The binder covers a patch of its target, a phosphoribosyltransferase domain-containing protein from unclassified Elusimicrobiota, made up of one face of a helix, two proline-rich loops and a short stretch of strand. The binder is a nanobody of 114 residues.

Target sequence: MFRDRADAGERLARGLNRYAGRADAAVLAVPRGGLPVAEIVARELNLPLDVVLTKKIGHPEDPESAMGAVSLTGVAMRPPSGVPPGYIEAEIARLRAVLRKRDKMYRGGRPAVEIAGRTVILVDDGAATGMTLLSAVELLRQDGVRRVVIAVPVASRAALEALKERCDEFVCLGEAGDLMSVSDSYRDFAQVTDEQAVSILRAARS

Starting nanobody: QVQLQESGGGLVQAGGSLRLSCAASGSSISDDRAGWYRQAPGKQREFVAISLGGVTDYAGSVKGRFTISRDNAKNTVYLQMNSLEPEDTAVYYCNVIEDDDNYWGQGTQVTVSA

Here is the predicted structure of the unmutated complex.
Amino acid sequence: MFRDRADAGERLARGLNRYAGRADAAVLAVPRGGLPVAEIVARELNLPLDVVLTKKIGHPEDPESAMGAVSLTGVAMRPPSGVPPGYIEAEIARLRAVLRKRDKMYRGGRPAVEIAGRTVILVDDGAATGMTLLSAVELLRQDGVRRVVIAVPVASRAALEALKERCDEFVCLGEAGDLMSVSDSYRDFAQVTDEQAVSILRAARS
Amino acid sequence: QVQLQESGGGLVQAGGSLRLSCAASGSSISDDRAGWYRQAPGKQREFVAISLGGVTDYAGSVKGRFTISRDNAKNTVYLQMNSLEPEDTAVYYCNVIEDDDNYWGQGTQVTVSA
């Protein structure tokens, strides 16, 4: 049980102390909830902080079902058969327009932290299915990241099984039951707003 | 942020036509993913039609009979339904995805009598 995301970040940073001060490492947060955790990790380890910006590619027949994910620079797809021609291209274009807006919001015109050839410590506040993190790992590797460390305070067994063979290192402080949500591991799990997430990132990069 | 209002439903005899409208307010939806879905009593909501970036697509059961279109000046999405069959009877819902947000209308009833 964590008090809040800051508490979880403090405990998570102790499990990552081997990365402290490494010139070849950076901390990337999954927004929004990953930023309060990642900010603490980055600060404790004296590493740069940035975000990973991805969007799920929804199925045309059910927009709540994901077929893959997209970033400004890559696409990770597992489409089912029967998706109409041209749809995936149109959806990627739409999602990249959204991602450009979010890039401007988070970074304010500053360039992203350089990650090619480096170790990325990818942080979220928890992993329920692991699919967001799996997609992020695939997209980060397409961007030339040498080594991906996934670090989360809590993960389900399903997420652990999905992720453990797909990243270079998996750091996790506790396992949540399959019937439990990530929020069940936190006493305070307030929704993180865009304004709060942006403020965290900009303060860390100032 | 986006509010959707469907209209144009009603009772029609088999073989007839209806045009559903989905008027959006709050934001322009011209660049957004828009679609129509339907739900018959006791069934899951099912896909009918989608419009995104010049791409349109349809469920197999309605292809050739239904046409999705837009009027961006009126911030409105349409579903033209021709050659209606009793199996088309359902509540029809407009759906728009703007940025990260998924919006649904309240639905409009379409009833096709034999």

All structures and outcomes here are computed, with each effect inferred by comparing predicted interfaces rather than measured. Each candidate is made from, and judged against, the best design so far, called the template. Mutations are always in the binder, and numbering runs sequentially along each chain.

## Candidate 1: Methionine at 52

Problem: Leu52 to Met, in CDR2, would impair recognition of the target. True?

Solution: True, predicted recognition falls sharply. Leu52 rests against the target's helix at Tyr87, Ala90, Glu91 and Arg94, whereas the methionine variant cannot be placed reliably. A longer, more flexible chain may fit this surface less snugly than a compact, branched one.

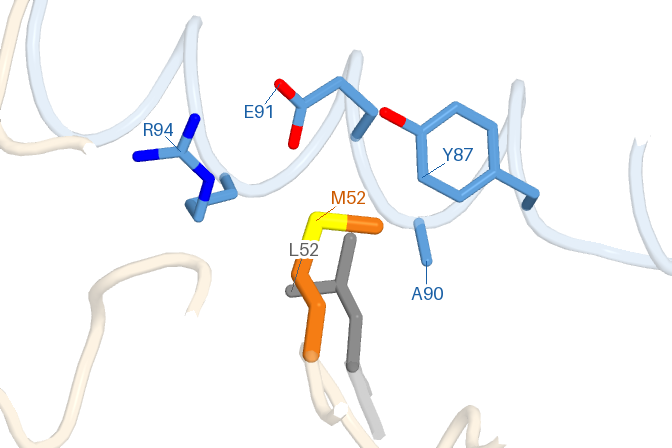
Leu52 to Met beside Tyr87, Ala90, Glu91 and Arg94, with the old side chain gray, the new one orange and target residues blue. Here and below, any dashes link polar atoms that lie close in one sampled model; the text counts only contacts that most of the models share.

## Candidate 2: Arginine at 52

Problem: Can I order Leu52 to Arg without worrying about losing binding?

Solution: No, binding is predicted to drop. Arginine keeps the target's Tyr87 and Arg94 and forms a salt bridge with Glu91, but leaves Ala90, and the binder shifts. Binder Asp31 and Asn95 find new partners, while Val55, Asp57 and Asp100 lose the target's Gly86, Pro84 and Lys55, respectively. The new charge pairing apparently cannot repay that disturbance.

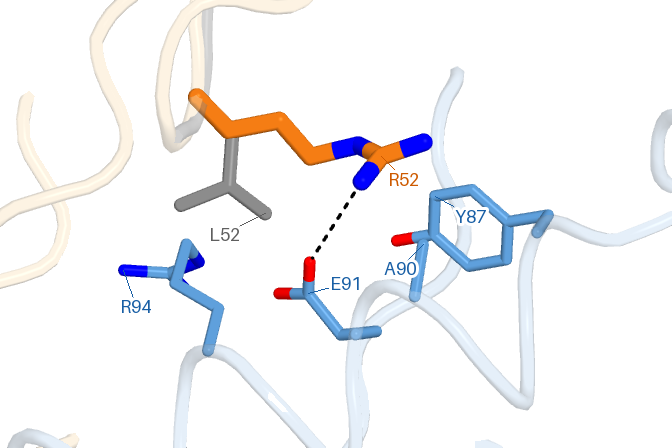
Leu52 to Arg near target Tyr87, Glu91 and Arg94, with the old binder laid onto the new pose.

## Candidate 3: Valine at 100

Problem: Would you say Asp100 to Val, in CDR3, is a gain or a loss for binding?

Solution: A loss, by prediction. Asp100 forms salt bridges with the target's Lys55 and Arg102, while valine merely leans against Lys55. This positively charged corner seems to want an acidic partner.

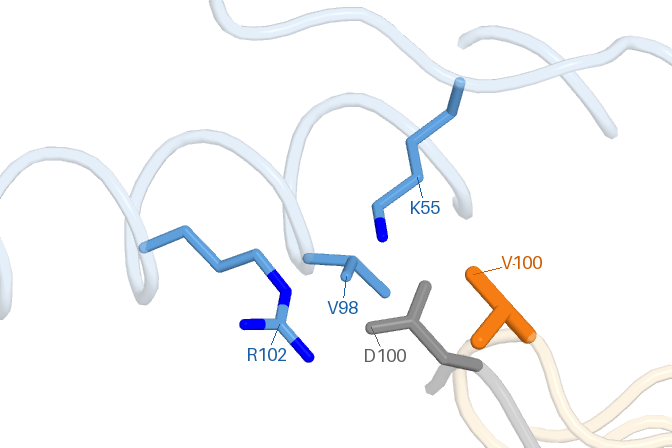
Asp100 to Val with target Lys55, Val98 and Arg102.

## Candidate 4: Leucine at 100

Problem: Does Asp100 to Leu reduce the binder's affinity for the target?

Solution: Yes, predicted affinity decreases greatly. No dependable complex emerges. Like valine, leucine cannot pair with the target's Lys55 and Arg102, and its extra bulk may make matters worse.

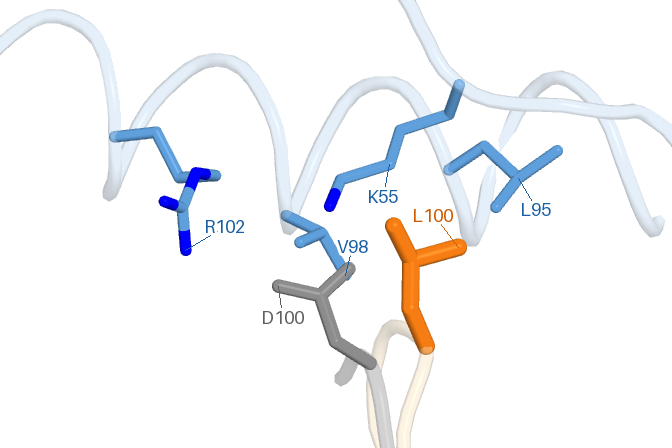
Asp100 to Leu, laid onto the template's pose near target Lys55 and Arg102.

## Candidate 5: Methionine at 33

Problem: Arg33 to Met, in CDR1, would weaken recognition of the target. True?

Solution: True, recognition is expected to suffer. Arg33 hydrogen-bonds to the target's Tyr87 and the backbone of His59 and Pro60, touches Pro63 and forms a salt bridge with Glu91. Methionine keeps only a nonpolar contact with Tyr87, which binder Leu52 now loses. Length without arginine's charged, hydrogen-bonding tip appears insufficient.

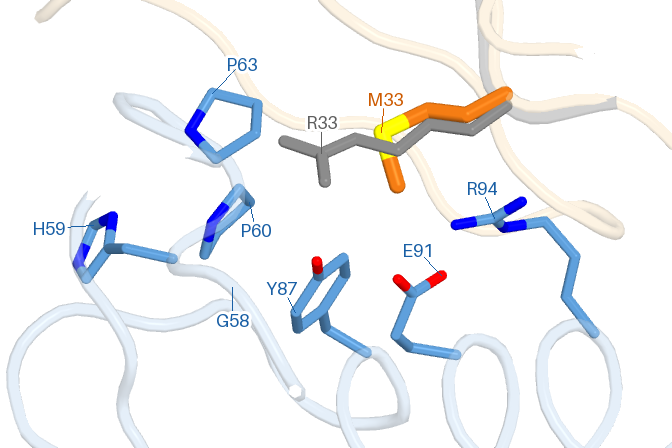
Arg33 to Met among target His59, Pro60, Pro63, Tyr87 and Glu91.

## Candidate 6: Positions 33, 50, 52 and 57

Problem: Can I safely order Arg33 to Ser, Ile50 to Met, Leu52 to Trp and Asp57 to Ile together?

Solution: No, binding is predicted to drop steeply. The variant finds no convincing position on the target. It removes Arg33's polar network and alters the CDR2 residues that meet the target's Pro60, Pro84 and helix, so the blame cannot be apportioned from this candidate.

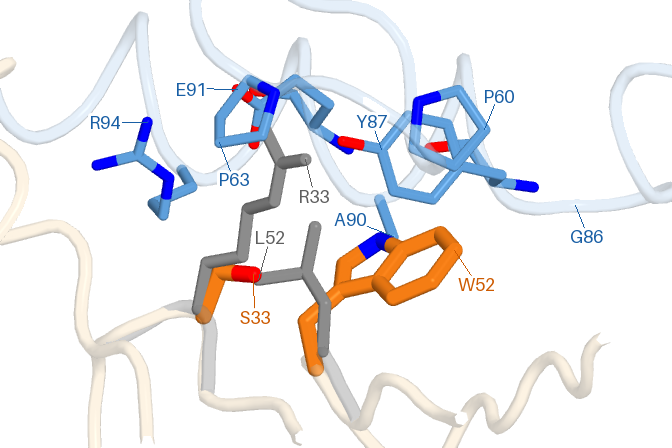
Arg33 to Ser and Leu52 to Trp, laid onto the template's pose near target Pro60, Tyr87, Glu91 and Arg94.

## Candidate 7: Glycine at 55

Problem: In your view, is Val55 to Gly, in CDR2, a gain or a loss for binding?

Solution: A large predicted loss. Binder Val55 covers the target's Gly86 and Tyr87 at the start of the helix, and with glycine the binding arrangement becomes uncertain. Leaving that patch bare, and perhaps loosening CDR2, could explain it.

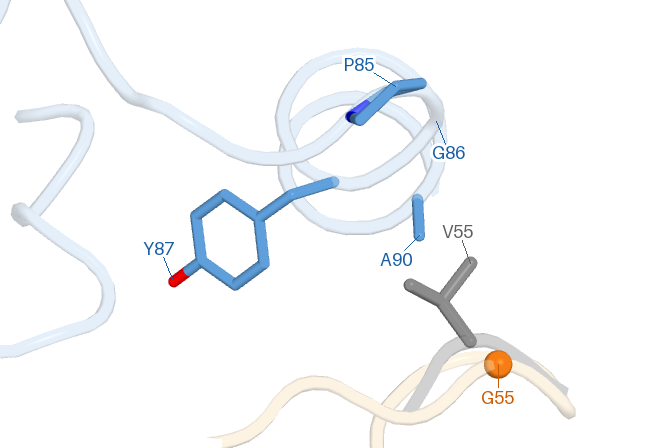
Val55 to Gly, laid onto the template's pose beside target Gly86 and Tyr87.

## Candidate 8: Positions 33, 57, 97 and 99

Problem: Does combining Arg33 to Gly, Asp57 to Ser, Ile97 to Gln and Asp99 to Trp reduce affinity?

Solution: Yes, modelled affinity decreases heavily. In the template, Ile97 lies against the target's Pro63, and Asp99 touches Val98, pairs with Lys101 and bonds to Arg94 through its backbone. With these replaced along with Arg33 and Asp57, no trustworthy complex forms, and no single culprit can be named.

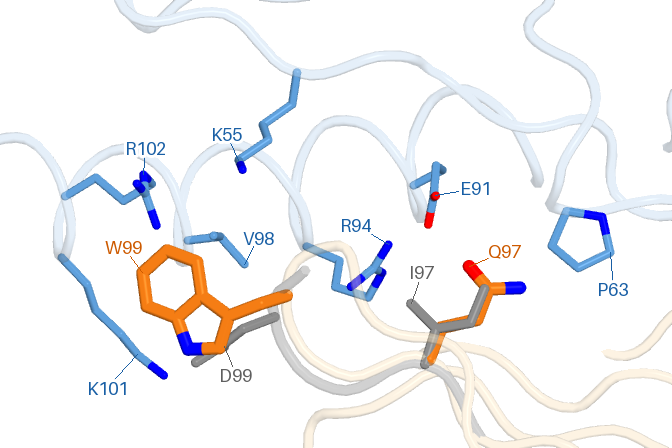
Asp99 to Trp and Ile97 to Gln, laid onto the template's pose near target Pro63, Arg94, Val98 and Lys101.

## Candidate 9: Histidine at 52

Problem: Leu52 to His would impair recognition of the target. True?

Solution: True, and the predicted damage is severe. Leucine's fit against the target's Tyr87, Ala90, Glu91 and Arg94 gives way to an unresolved binding mode. A flat, polar ring is probably a poor substitute for a branched hydrocarbon here.

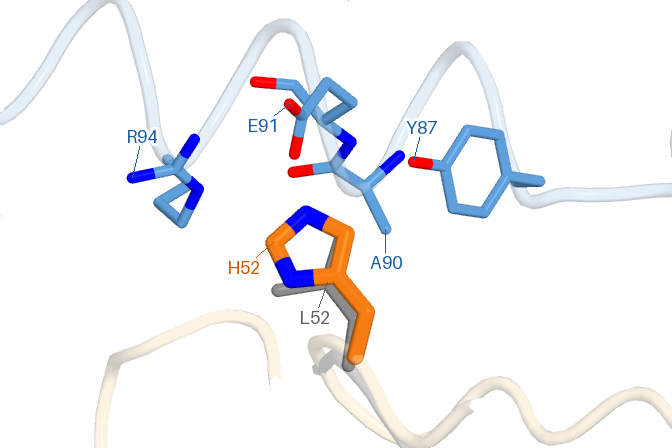
Leu52 to His facing target Tyr87, Ala90, Glu91 and Arg94.

## Candidate 10: Serine at 33

Problem: Can I order Arg33 to Ser alone without risking binding?

Solution: No, binding is expected to fall a long way. The binder no longer settles reliably on the target. Serine can form hydrogen bonds, but is presumably too short to span the target's His59 loop and Glu91. This mutation alone could account for candidate 6.

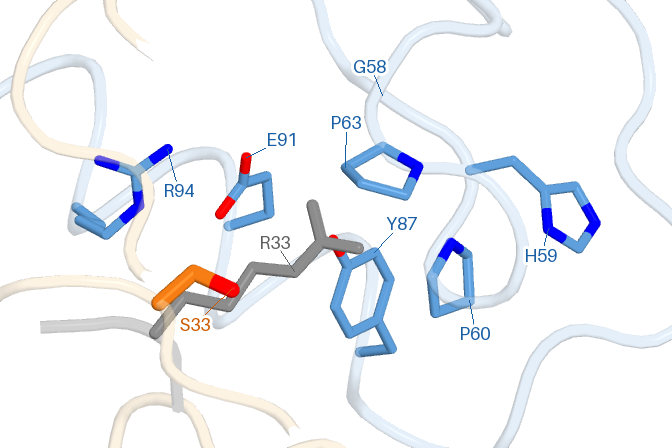
Arg33 to Ser with target His59, Pro60, Tyr87 and Glu91.

## Candidate 11: Threonine at 50

Problem: Would you call Ile50 to Thr, in CDR2, a gain or a loss for binding?

Solution: A major loss, as computed. Ile50 sits against the target's Pro60, and the threonine variant cannot be positioned with any certainty. Threonine keeps the branching but is smaller and more polar, which likely suits the proline's nonpolar ring less well.

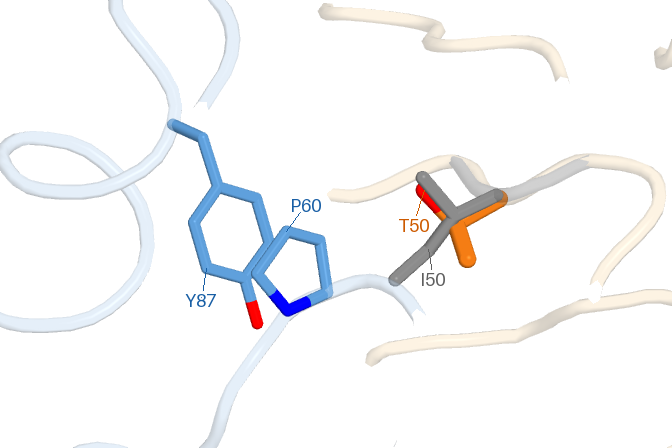
Ile50 to Thr, laid onto the template's pose by target Pro60 and Tyr87.

## Candidate 12: Asparagine at 33

Problem: Does Arg33 to Asn reduce affinity for the target?

Solution: Yes, predicted affinity decreases sharply, with no credible complex to inspect. Asparagine lacks the charge to pair with the target's Glu91 and probably the reach to bond to both Tyr87 and the Pro60 loop. With methionine and serine, it suggests that length and a charged tip both matter.

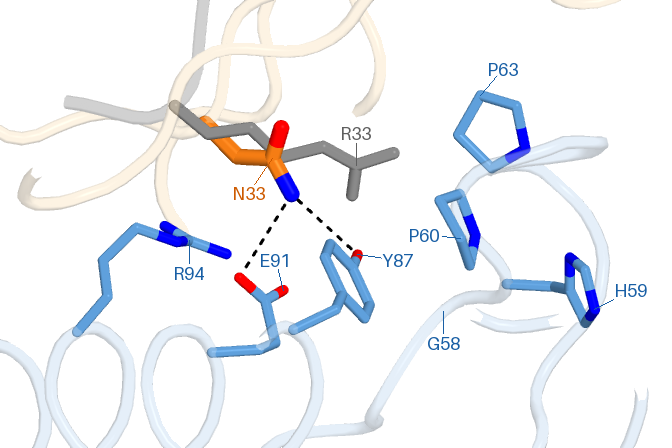
Arg33 to Asn amid target His59, Pro60, Tyr87 and Glu91.

## Candidate 13: Tryptophan at 55

Problem: Val55 to Trp would impair recognition of the target. True?

Solution: Not true; recognition is predicted to improve. Tryptophan keeps valine's contacts with the target's Gly86 and Tyr87 and extends to Pro84 and Ala90, so broader nonpolar coverage is the likely benefit. Elsewhere, binder Asp31 pairs with target Lys101, binder Asn95 meets Pro63, and Asp99 takes over the Lys55 salt bridge from Asp100. This candidate becomes the template.

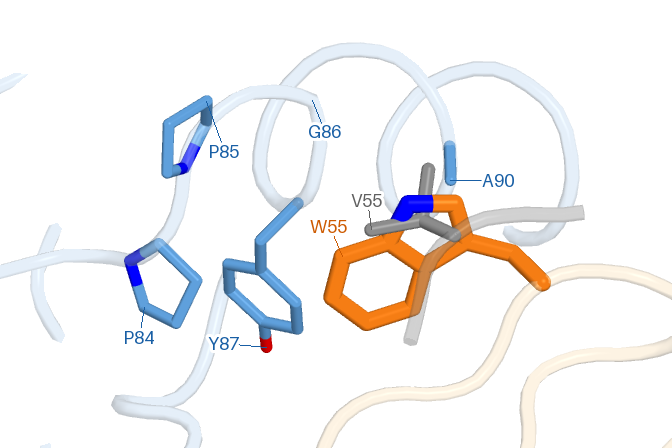
Val55 to Trp over target Pro84, Gly86, Tyr87 and Ala90.

## Candidate 14: Glycine at 99

Problem: Can I order Asp99 to Gly, in CDR3, without worrying about losing binding?

Solution: Yes, predicted binding improves. In the current template, Asp99 pairs with the target's Lys55 and Arg102 but also sits near its like-charged Asp194. Glycine instead makes a backbone hydrogen bond to Arg94, and binder Asp100 regains Lys55, although Ile97 leaves Pro63. Relieving the repulsion while a neighbour supplies the acid may explain the gain. Gly99 joins Trp55 in the template.

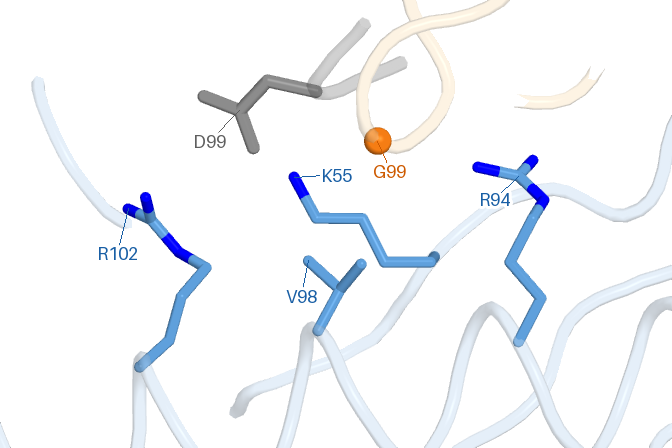
Asp99 to Gly near target Lys55, Arg94, Val98 and Arg102.

## Candidate 15: Positions 32, 33, 99 and 100

Problem: Taken together, are Asp32 to Glu, Arg33 to Lys, Gly99 to Asn and Asp100 to Glu a gain or a loss for binding?

Solution: A large modelled loss. Glu32 gains a salt bridge with the target's Arg94. Lys33 pairs with Glu91, but loses the His59 backbone bond and brings its positive charge near Arg94. Asn99 gives up the backbone bond to Arg94, as does Ile97, and Glu100 loses the Lys55 salt bridge. Mostly conservative swaps seem to upset the geometry, though their effects cannot be separated.

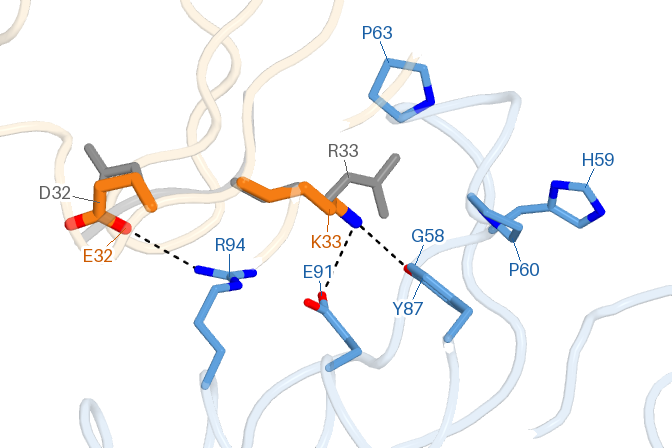
Arg33 to Lys and Asp32 to Glu near target His59, Tyr87, Glu91 and Arg94.

## Candidate 16: Tyrosine at 57

Problem: Does Asp57 to Tyr, in CDR2, reduce affinity for the target?

Solution: Yes, affinity is predicted to decrease. Asp57 only grazes the target's Pro84, whereas tyrosine lies against Pro60, Glu61 and Pro84 and hydrogen-bonds to Glu61. However, binder Arg33 loses its His59 bond and its packing against Tyr87, and binder Tyr37 loses its bond to Pro60's backbone. These losses may outweigh the gains, which include Ile97 touching Pro63 and Asp100 pairing with target Arg102.

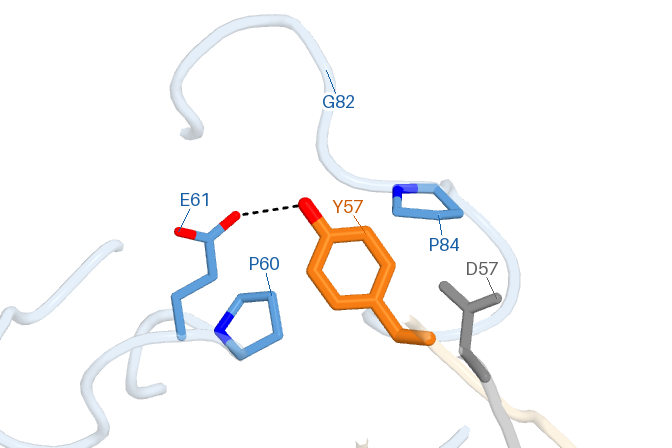
Asp57 to Tyr beside target Pro60, Glu61 and Pro84.

## Candidate 17: Positions 30, 52, 55 and 57

Problem: Combining Ser30 to Asp, Leu52 to Val, Trp55 to Gln and Asp57 to Tyr would impair recognition. True?

Solution: Not true; predicted recognition improves. Position 30, in CDR1, has no lasting contact before or after. Val52 keeps the target's Tyr87 and Arg94 but releases Ala90 and Glu91. Gln55 vacates Gly86 and Tyr87, and Tyr57 now covers them along with Pro84, hydrogen-bonding to Gly86's backbone. Binder Arg33 loses its His59 bond, and Asn95 leaves Pro63. Tyrosine may work here because tryptophan no longer occupies the patch, but no mutation can be credited alone. All four are carried forward.

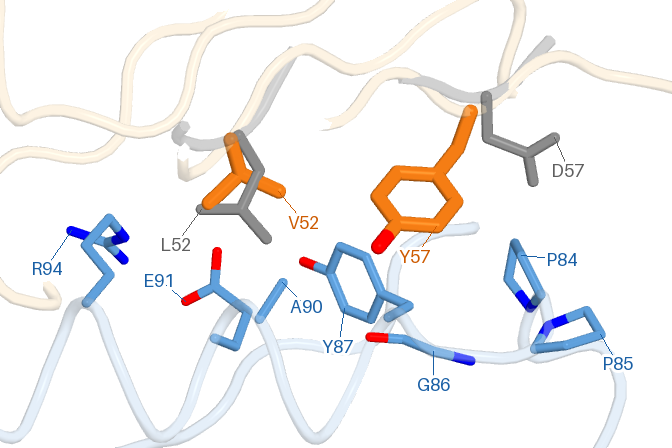
Leu52 to Val and Asp57 to Tyr against target Pro84, Gly86, Tyr87 and Arg94.

## What the target wants

Candidate 17 is the best design overall, with a confidently modelled interface and far better predicted binding than the start. It carries Ser30 to Asp, Leu52 to Val, Val55 to Gln, Asp57 to Tyr and Asp99 to Gly.

Final sequence: QVQLQESGGGLVQAGGSLRLSCAASGSSIDDDRAGWYRQAPGKQREFVAISVGGQTYYAGSVKGRFTISRDNAKNTVYLQMNSLEPEDTAVYYCNVIEGDDNYWGQGTQVTVSA

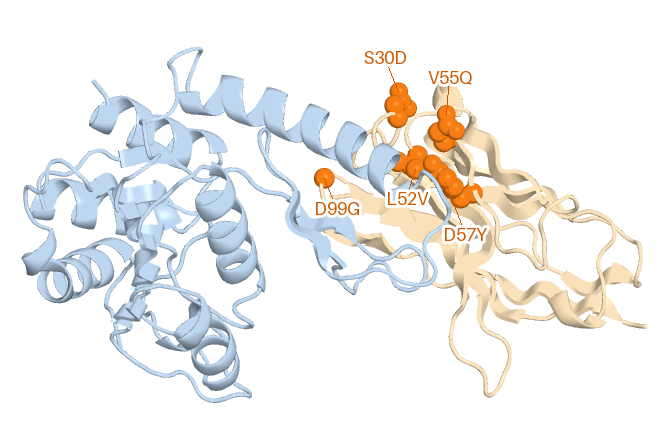
The final complex, with the target pale blue, the binder pale orange and side chains that differ from the start as orange spheres.

Around the target's Tyr87, the predictions favor arginine at binder position 33, isoleucine at 50, which also meets Pro60, and a compact, branched hydrocarbon at 52, which also meets Arg94. They favor one aromatic ring over Pro84, Gly86 and Tyr87, supplied by either Trp55 or, with its accompanying mutations, Tyr57.

Toward the target's basic residues, they favor Asp100 for Lys55 and glycine at 99, whose backbone bonds to Arg94. The final model also pairs binder Asp31 with Lys101, while binder Tyr37, Arg45, Phe47, Asn102 and Trp104 hold the loop from Pro60 to Glu64, though none of these is tested by mutation.

The predictions argue against replacing Arg33, making 50 smaller and polar, putting long or ring-shaped side chains at 52, leaving the Gly86 patch uncovered, adding Tyr57 while Trp55 remains, or making 100 hydrophobic.